# Side-chain changes in a nanobody against HicB

This site on the pilus assembly protein HicB from Mycobacteriaceae posed a mixed chemical problem. A binder had to satisfy the backbone hydrogen-bonding groups of an exposed strand, cover the hydrophobic side chains around it, and accommodate a neighbouring helix bearing both acidic and basic residues. All structures and outcomes described here were computed, not measured.

Target sequence: MPADSVLRMAENYTYRVQWSSSLNRYTAHCLEINGLLATAPTAQEALALAEKEVDKYLRENEEVFASEPPKALTEHNFSGRFMVRTSRALHAKLMTEATEQRVSFNQWVVQKLADQKPSLDW

Starting nanobody sequence: DVQLVESGGGLVQPGGSLRLSCAASGFTISDYFMSWFRQAPGKEREFIGAIVGIGGNTYYAVSEKGRFTISRDNSKNTLYLQMNSLRPEDTAVYYCAANKRGVLYKNGYGYDYWGQGTLVTVSS

The two are predicted to dock like this:
Amino acid sequence: MPADSVLRMAENYTYRVQWSSSLNRYTAHCLEINGLLATAPTAQEALALAEKEVDKYLRENEEVFASEPPKALTEHNFSGRFMVRTSRALHAKLMTEATEQRVSFNQWVVQKLADQKPSLDW
Amino acid sequence: DVQLVESGGGLVQPGGSLRLSCAASGFTISDYFMSWFRQAPGKEREFIGAIVGIGGNTYYAVSEKGRFTISRDNSKNTLYLQMNSLRPEDTAVYYCAANKRGVLYKNGYGYDYWGQGTLVTVSS
């Protein structure tokens, strides 16, 4: 029972798979479990290895979790709404920019947040 | 018997350079993912980088890019860490480690072999 639920947790987690030119291999890491980077010649093998190693980690560290491993990102109920508190100067700057671009404040802020590129780090 | 022995540590002034060695016996380093770690007093162990595969491809932690270079000499079965532009915050015990799987562990989990470490002190 507990072991069966732990096994399925790794399959439900979110993995980033990407090519690493420095390693000359595909890499895969789990967003819910930090500090592990699987590497392999193909993307499929890297993902499979990452899932296997996360499953092993969860099994071997079950006592540390107190029967509560990290919740999958897809199981969180995100409303898409949150409060941001900024400086008055930044607020005025963003409002001015949104007016210049002829878009709503919310739309402009969302565009600024979405422009960040991911990094290759685990 | 398998053994990893680090050497080359010591006292060095800020801005200086040091080359650490990790001599391996009992296995062939080119068959393994060889990694360097360090641990400063009171801090968690920190991954520095690795050299992997037959081609000797290297991977570095983002924080260490540009100052440290990992290399190996397969004929001497020895792993190296060249450290340049050293700073007081680089003071730590430096460890080499090996694992045969295709996984890099930031915290050192699952590595098959570890050296005993060599102390690097960067101080005026």

Residues were numbered sequentially along each chain, without an antibody numbering scheme. The nanobody's CDR3 loop initially ran alongside target Gly35, Leu37 and Thr39, while CDR2 rested on target Leu23. Each design was compared with the template, meaning the best design up to that point.

## K106L

Binder Lys106 paired its backbone with target Gly35, lay against Gly35 and Trp122, and hydrogen-bonded to the Trp122 backbone. Leucine left predicted affinity about the same, and the template was kept. The Gly35 contacts survived while those with Trp122 disappeared, suggesting that the latter were dispensable or offset by a new contact between binder Tyr59 and target Leu37.

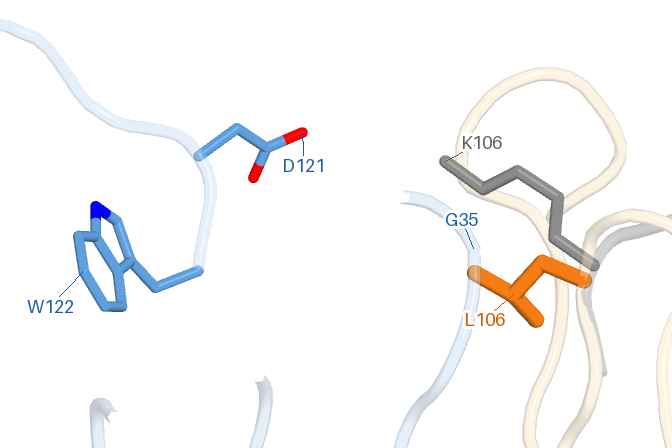
K106L beside target Gly35, Asp121 and Trp122, with the old side chain in gray, the new one in orange and target residues in blue. These views use one predicted model apiece and draw its polar contacts as dashes; the text follows the consensus of the predictions, so the two can differ.

## L104I

Binder Leu104 formed a backbone hydrogen bond with target Leu37 and touched Leu37 and Trp122. Isoleucine was predicted to strengthen binding greatly, and this design became the template.

Ile104 kept the Leu37 contacts and reached target Leu23 instead of Trp122. Elsewhere, binder Phe33, Asn57 and Tyr59 gained contacts with target Thr39, Ser22 and Leu37, respectively, although some other contacts lapsed. Beta-branched residues favor extended backbones, so isoleucine may have steadied the strand pairing.

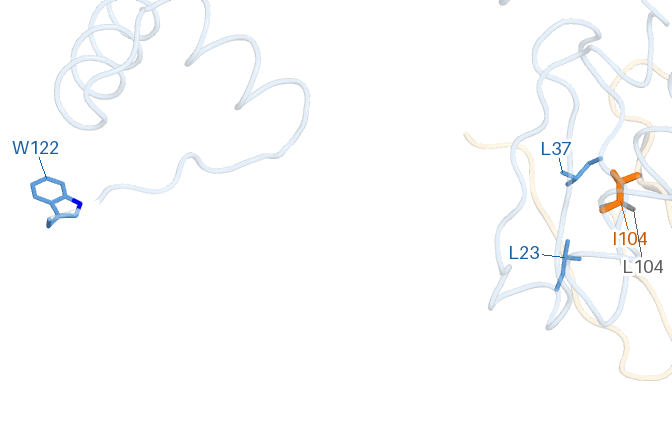
L104I with target Leu23, Leu37 and Trp122.

## Y109D

Binder Tyr109 rested on Tyr57 and Glu60 of the target helix and hydrogen-bonded to Glu60. With aspartate, the modelled interaction became much weaker. Asp109 made no lasting contact with the target, probably because it was short and brought a negative charge toward Glu60.

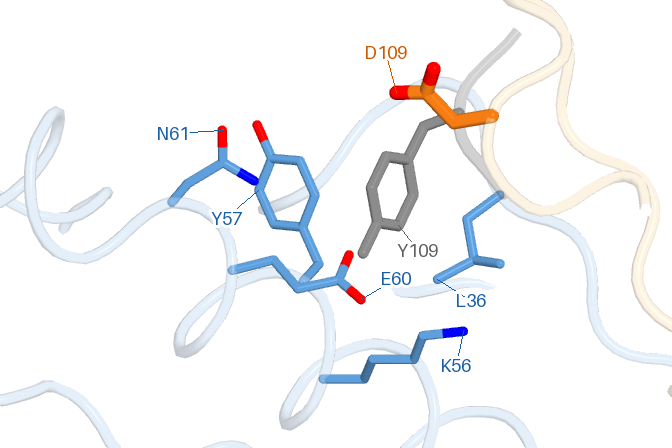
Y109D near target Lys56, Tyr57, Glu60 and Asn61.

## Y109F

Phenylalanine removed only the hydroxyl through which binder Tyr109 bonded to target Glu60. Predicted affinity was lower. The ring lay against target Lys56, Tyr57 and Glu60, but the hydrogen bond was gone. The loss was smaller than with aspartate, suggesting that both ring and hydroxyl contributed.

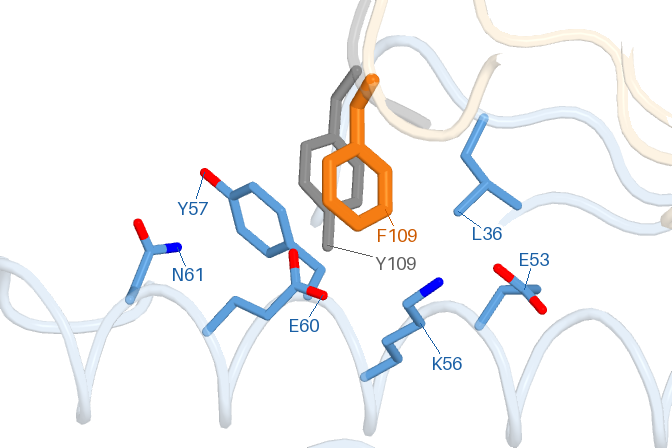
Y109F alongside target Lys56, Tyr57 and Glu60.

## Y105L

Binder Tyr105 touched target Leu36 and Glu53 and hydrogen-bonded to Glu53. The leucine design underperformed in silico. Leu105 retained only Leu36, and contacts gained by neighbouring binder residues apparently could not replace an aromatic side chain that also donated a hydrogen bond.

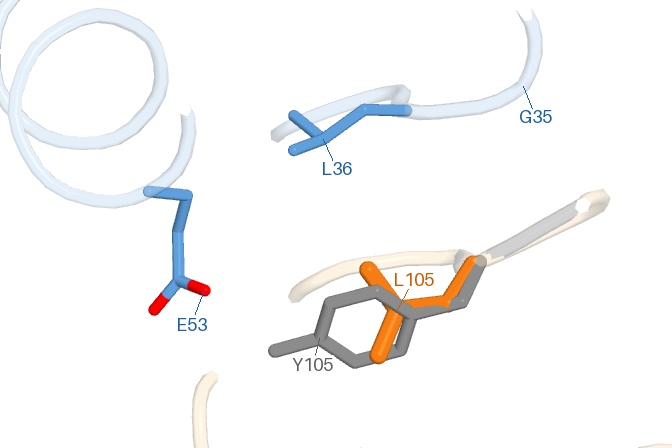
Y105L with target Gly35, Leu36 and Glu53.

## K106R

In this template, binder Lys106 contacted only target Gly35, through packing and backbone pairing. Arginine was predicted to weaken binding. It preserved the positive charge and both interactions, and also reached target Trp122, so the contacts did not explain the result.

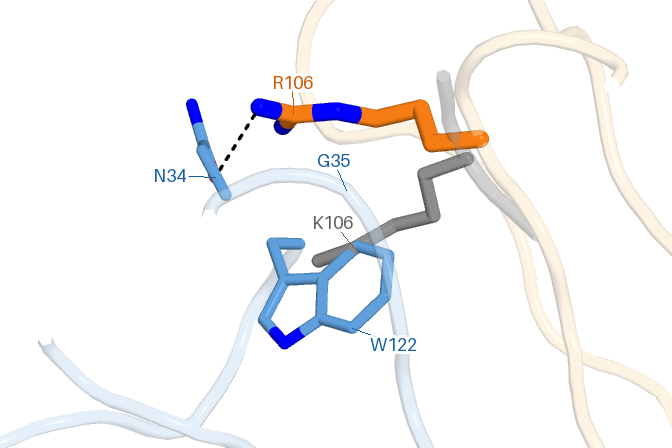
K106R near target Asn34, Gly35 and Trp122.

## N57M

Binder Asn57, in CDR2, hydrogen-bonded to the backbone of target Ser22 and leaned on Leu23. Predicted affinity was far lower with methionine. Met57 touched target Leu23 and Asn24 but lacked the hydrogen bond, and binder Asn107 lost its packing against target Gly35. The longer, nonpolar side chain may have been hard to accommodate beside this target loop.

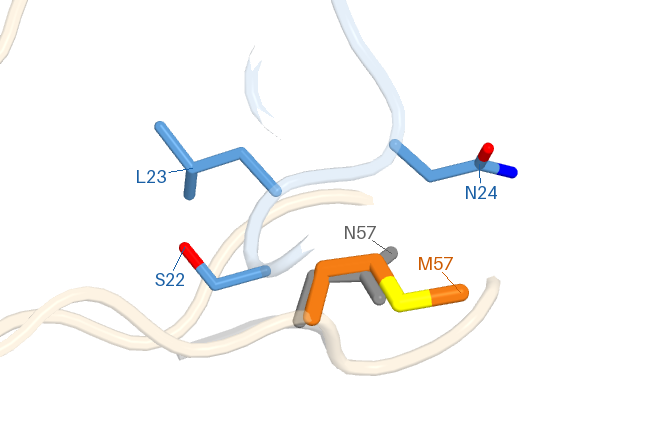
N57M beside target Ser22, Leu23 and Asn24.

## V103F

Binder Val103 sat between the target's strand and helix, against Ala38, Leu49 and Glu53. The phenylalanine design was predicted to bind much more weakly. It could not be placed reliably on the target, leaving its contacts unknown. The ring was plausibly too large for the space that valine occupied.

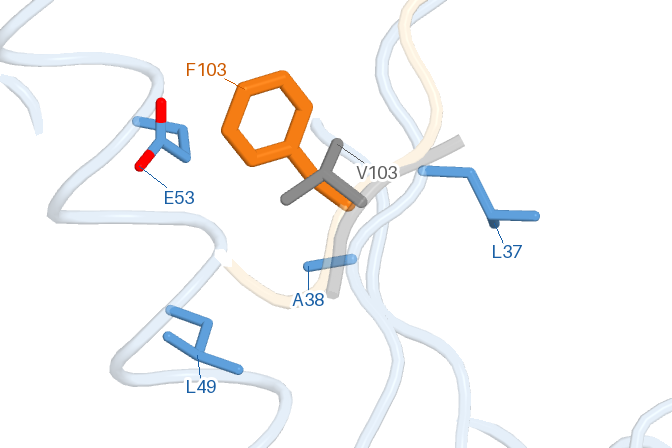
V103F with target Leu37, Ala38, Leu49 and Glu53.

## N107G

Binder Asn107 lay against target Gly35 and shared a backbone hydrogen bond with it. Glycine made the modelled interaction weaker. Gly107 only grazed Gly35, and the hydrogen bond was absent. Because glycine can form the same backbone bonds, its added flexibility was a possible cause.

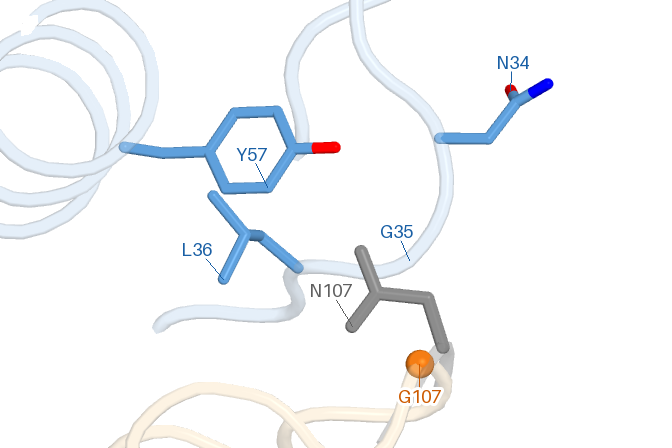
N107G near target Asn34, Gly35, Leu36 and Tyr57.

## Y105W

Binder Tyr105, which contacted target Leu36 and hydrogen-bonded to Glu53, was changed to tryptophan. This design outperformed the template in silico and replaced it, carrying Y105W forward with L104I.

Trp105 maintained those interactions and extended to target Ile33 and Tyr57. The indole probably covered more hydrophobic surface while still supplying a hydrogen-bond donor. This appeared to outweigh the packing lost by binder Ile104 and Asn107 against target Leu23 and Gly35, respectively.

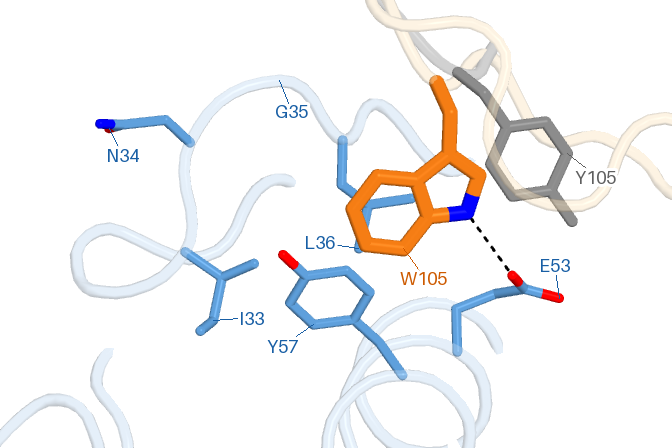
Y105W among target Ile33, Leu36, Glu53 and Tyr57.

## R101K

Binder Arg101 rested against target Glu53 and formed a salt bridge with it. The lysine design was predicted to bind about as tightly, and arginine was retained. Lys101 kept the salt bridge, lost the packing and sat near the like charge of target Lys56. Either cation seemed adequate for pairing with Glu53.

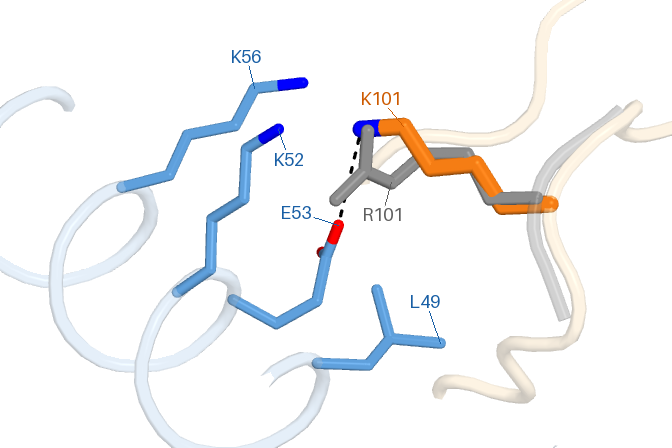
R101K with target Leu49, Lys52, Glu53 and Lys56.

## G102E

Binder Gly102 hydrogen-bonded to target Thr39 through its backbone. Predicted affinity was higher with glutamate, so G102E joined L104I and Y105W in the template. Glu102 preserved the Thr39 bonds and added a salt bridge with target Arg25. The gain most likely came from reaching a complementary charge without disturbing the strand pairing. Binder Val103 also regained target Leu36, while binder Val52 lost target Leu23.

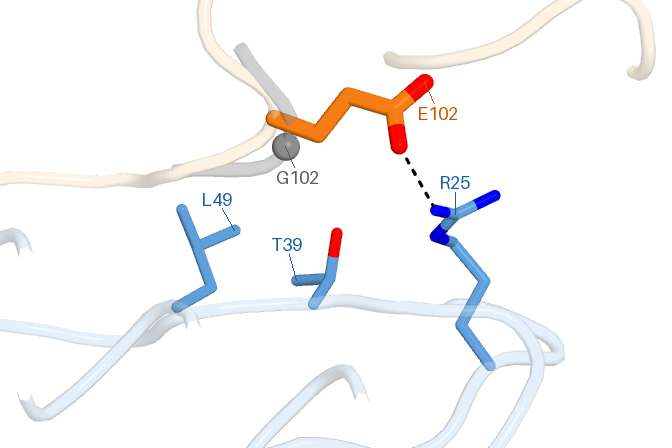
G102E beside target Arg25, Thr39 and Leu49.

## W105K

Binder Trp105 spanned target Ile33, Leu36, Glu53 and Tyr57, with a hydrogen bond to Glu53. Lysine was predicted to weaken binding sharply. No dependable arrangement of the complex emerged. Although lysine could in principle pair with Glu53, a flexible, charged chain was probably a poor substitute for a broad ring on this largely hydrophobic patch.

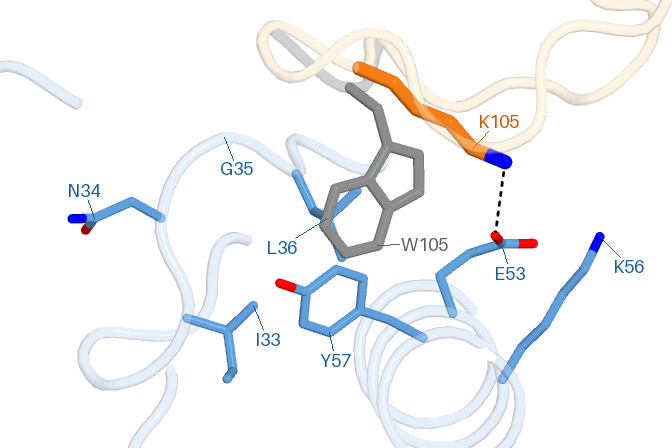
W105K with target Ile33, Leu36, Glu53 and Tyr57.

## I104R

Binder Ile104 lay against target Leu37 and paired with its backbone. The modelled interaction became far weaker with arginine. Arg104 kept both contacts and added a hydrogen bond to target Thr39. However, binder Asn57 lost its packing against target Leu23, as did binder Tyr109 against target Tyr57 and Glu60. The long, charged side chain may have shifted the nanobody at both ends of the interface.

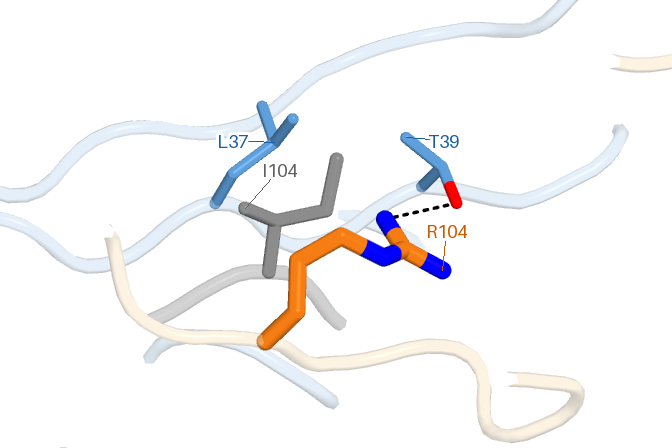
I104R alongside target Leu37 and Thr39.

## Y109R

Binder Tyr109 now hydrogen-bonded to target Glu60 and the Lys56 backbone while resting on Tyr57 and Glu60. The arginine design was predicted to bind more weakly. Arg109 still touched Tyr57 and formed a salt bridge with Glu60, but lost the Lys56 bond and the Glu60 packing. Charge pairing apparently did not make up for the fit of the phenol group.

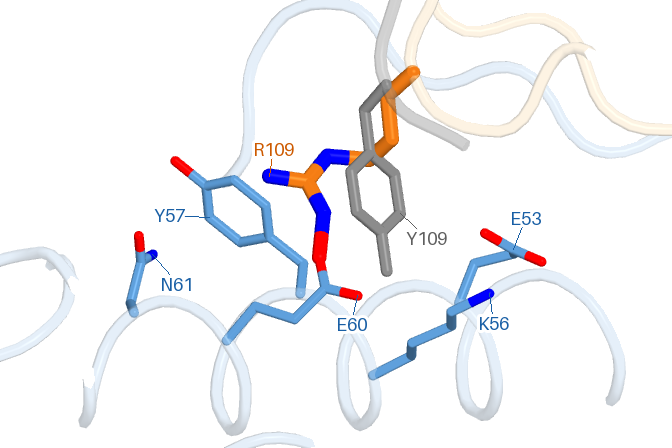
Y109R near target Lys56, Tyr57 and Glu60.

## N57S

Binder Asn57, which bonded to the backbone of target Ser22 and touched Leu23, was changed to serine. Predicted affinity was essentially unchanged, and the template stood. Ser57 kept the Leu23 contact without the hydrogen bond. Loss of that bond alone was therefore unlikely to explain the methionine result, which more plausibly reflected size or polarity.

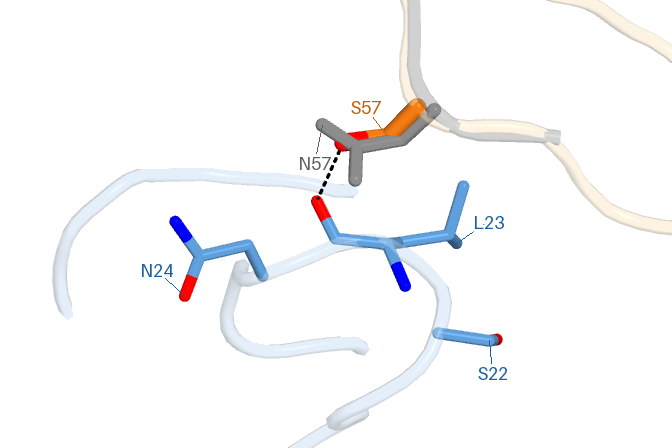
N57S with target Ser22, Leu23 and Asn24.

## V103N

Binder Val103 was nestled against target Leu36, Ala38, Leu49 and Glu53. With asparagine, the design underperformed the template in silico. Asn103 gained a hydrogen bond to Glu53 but lost Leu49. That bond probably did not repay the cost of moving a polar amide out of water and into mostly nonpolar surroundings.

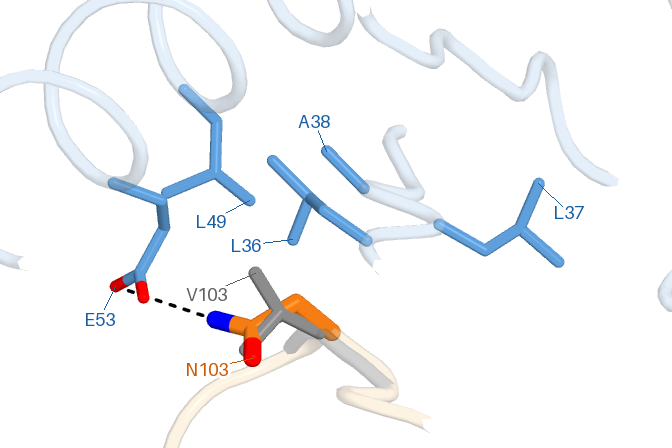
V103N among target Leu36, Ala38, Leu49 and Glu53.

## G102E, L104I and Y105W together

The best design overall carried G102E, L104I and Y105W, all in CDR3. It was predicted to bind far more tightly than the starting nanobody, and its interface was modelled with confidence.

Final nanobody sequence: DVQLVESGGGLVQPGGSLRLSCAASGFTISDYFMSWFRQAPGKEREFIGAIVGIGGNTYYAVSEKGRFTISRDNSKNTLYLQMNSLRPEDTAVYYCAANKREVIWKNGYGYDYWGQGTLVTVSS

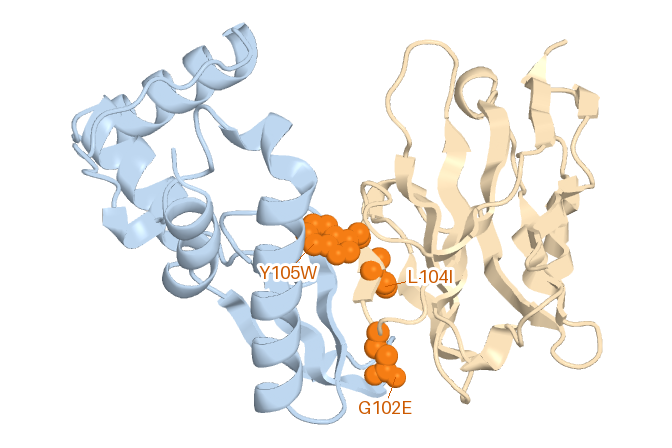
The whole final complex, with the target in pale blue, the binder in pale orange and the side chains of Glu102, Ile104 and Trp105 as orange spheres.

## What the predictions favored

The predictions favored a CDR3 backbone paired with target Thr39, Leu37 and Gly35 through binder positions 102, 104 and 106. Along this stretch, they preferred glutamate at 102 to reach target Arg25, a compact hydrophobic residue at 103 between strand and helix, and isoleucine at 104 against target Leu37. Toward the helix, aromatic hydrogen-bond donors fared best: tryptophan at 105 for target Glu53 and its hydrophobic neighbours, and tyrosine at 109 for target Tyr57 and Glu60.

Other binder positions allowed some choice: arginine or lysine at 101, lysine or leucine at 106, and a small polar residue at 57. Binder Phe33 and Tyr59 also contacted the target but were not varied.

The predictions argued against bulk or polarity at 103, nonaromatic residues at 105 and 109, arginine at 104 or 106, methionine at 57 and glycine at 107. An added hydrogen bond or salt bridge was favored where the surrounding fit was largely preserved, as with G102E, but did not rescue I104R, Y109R or V103N.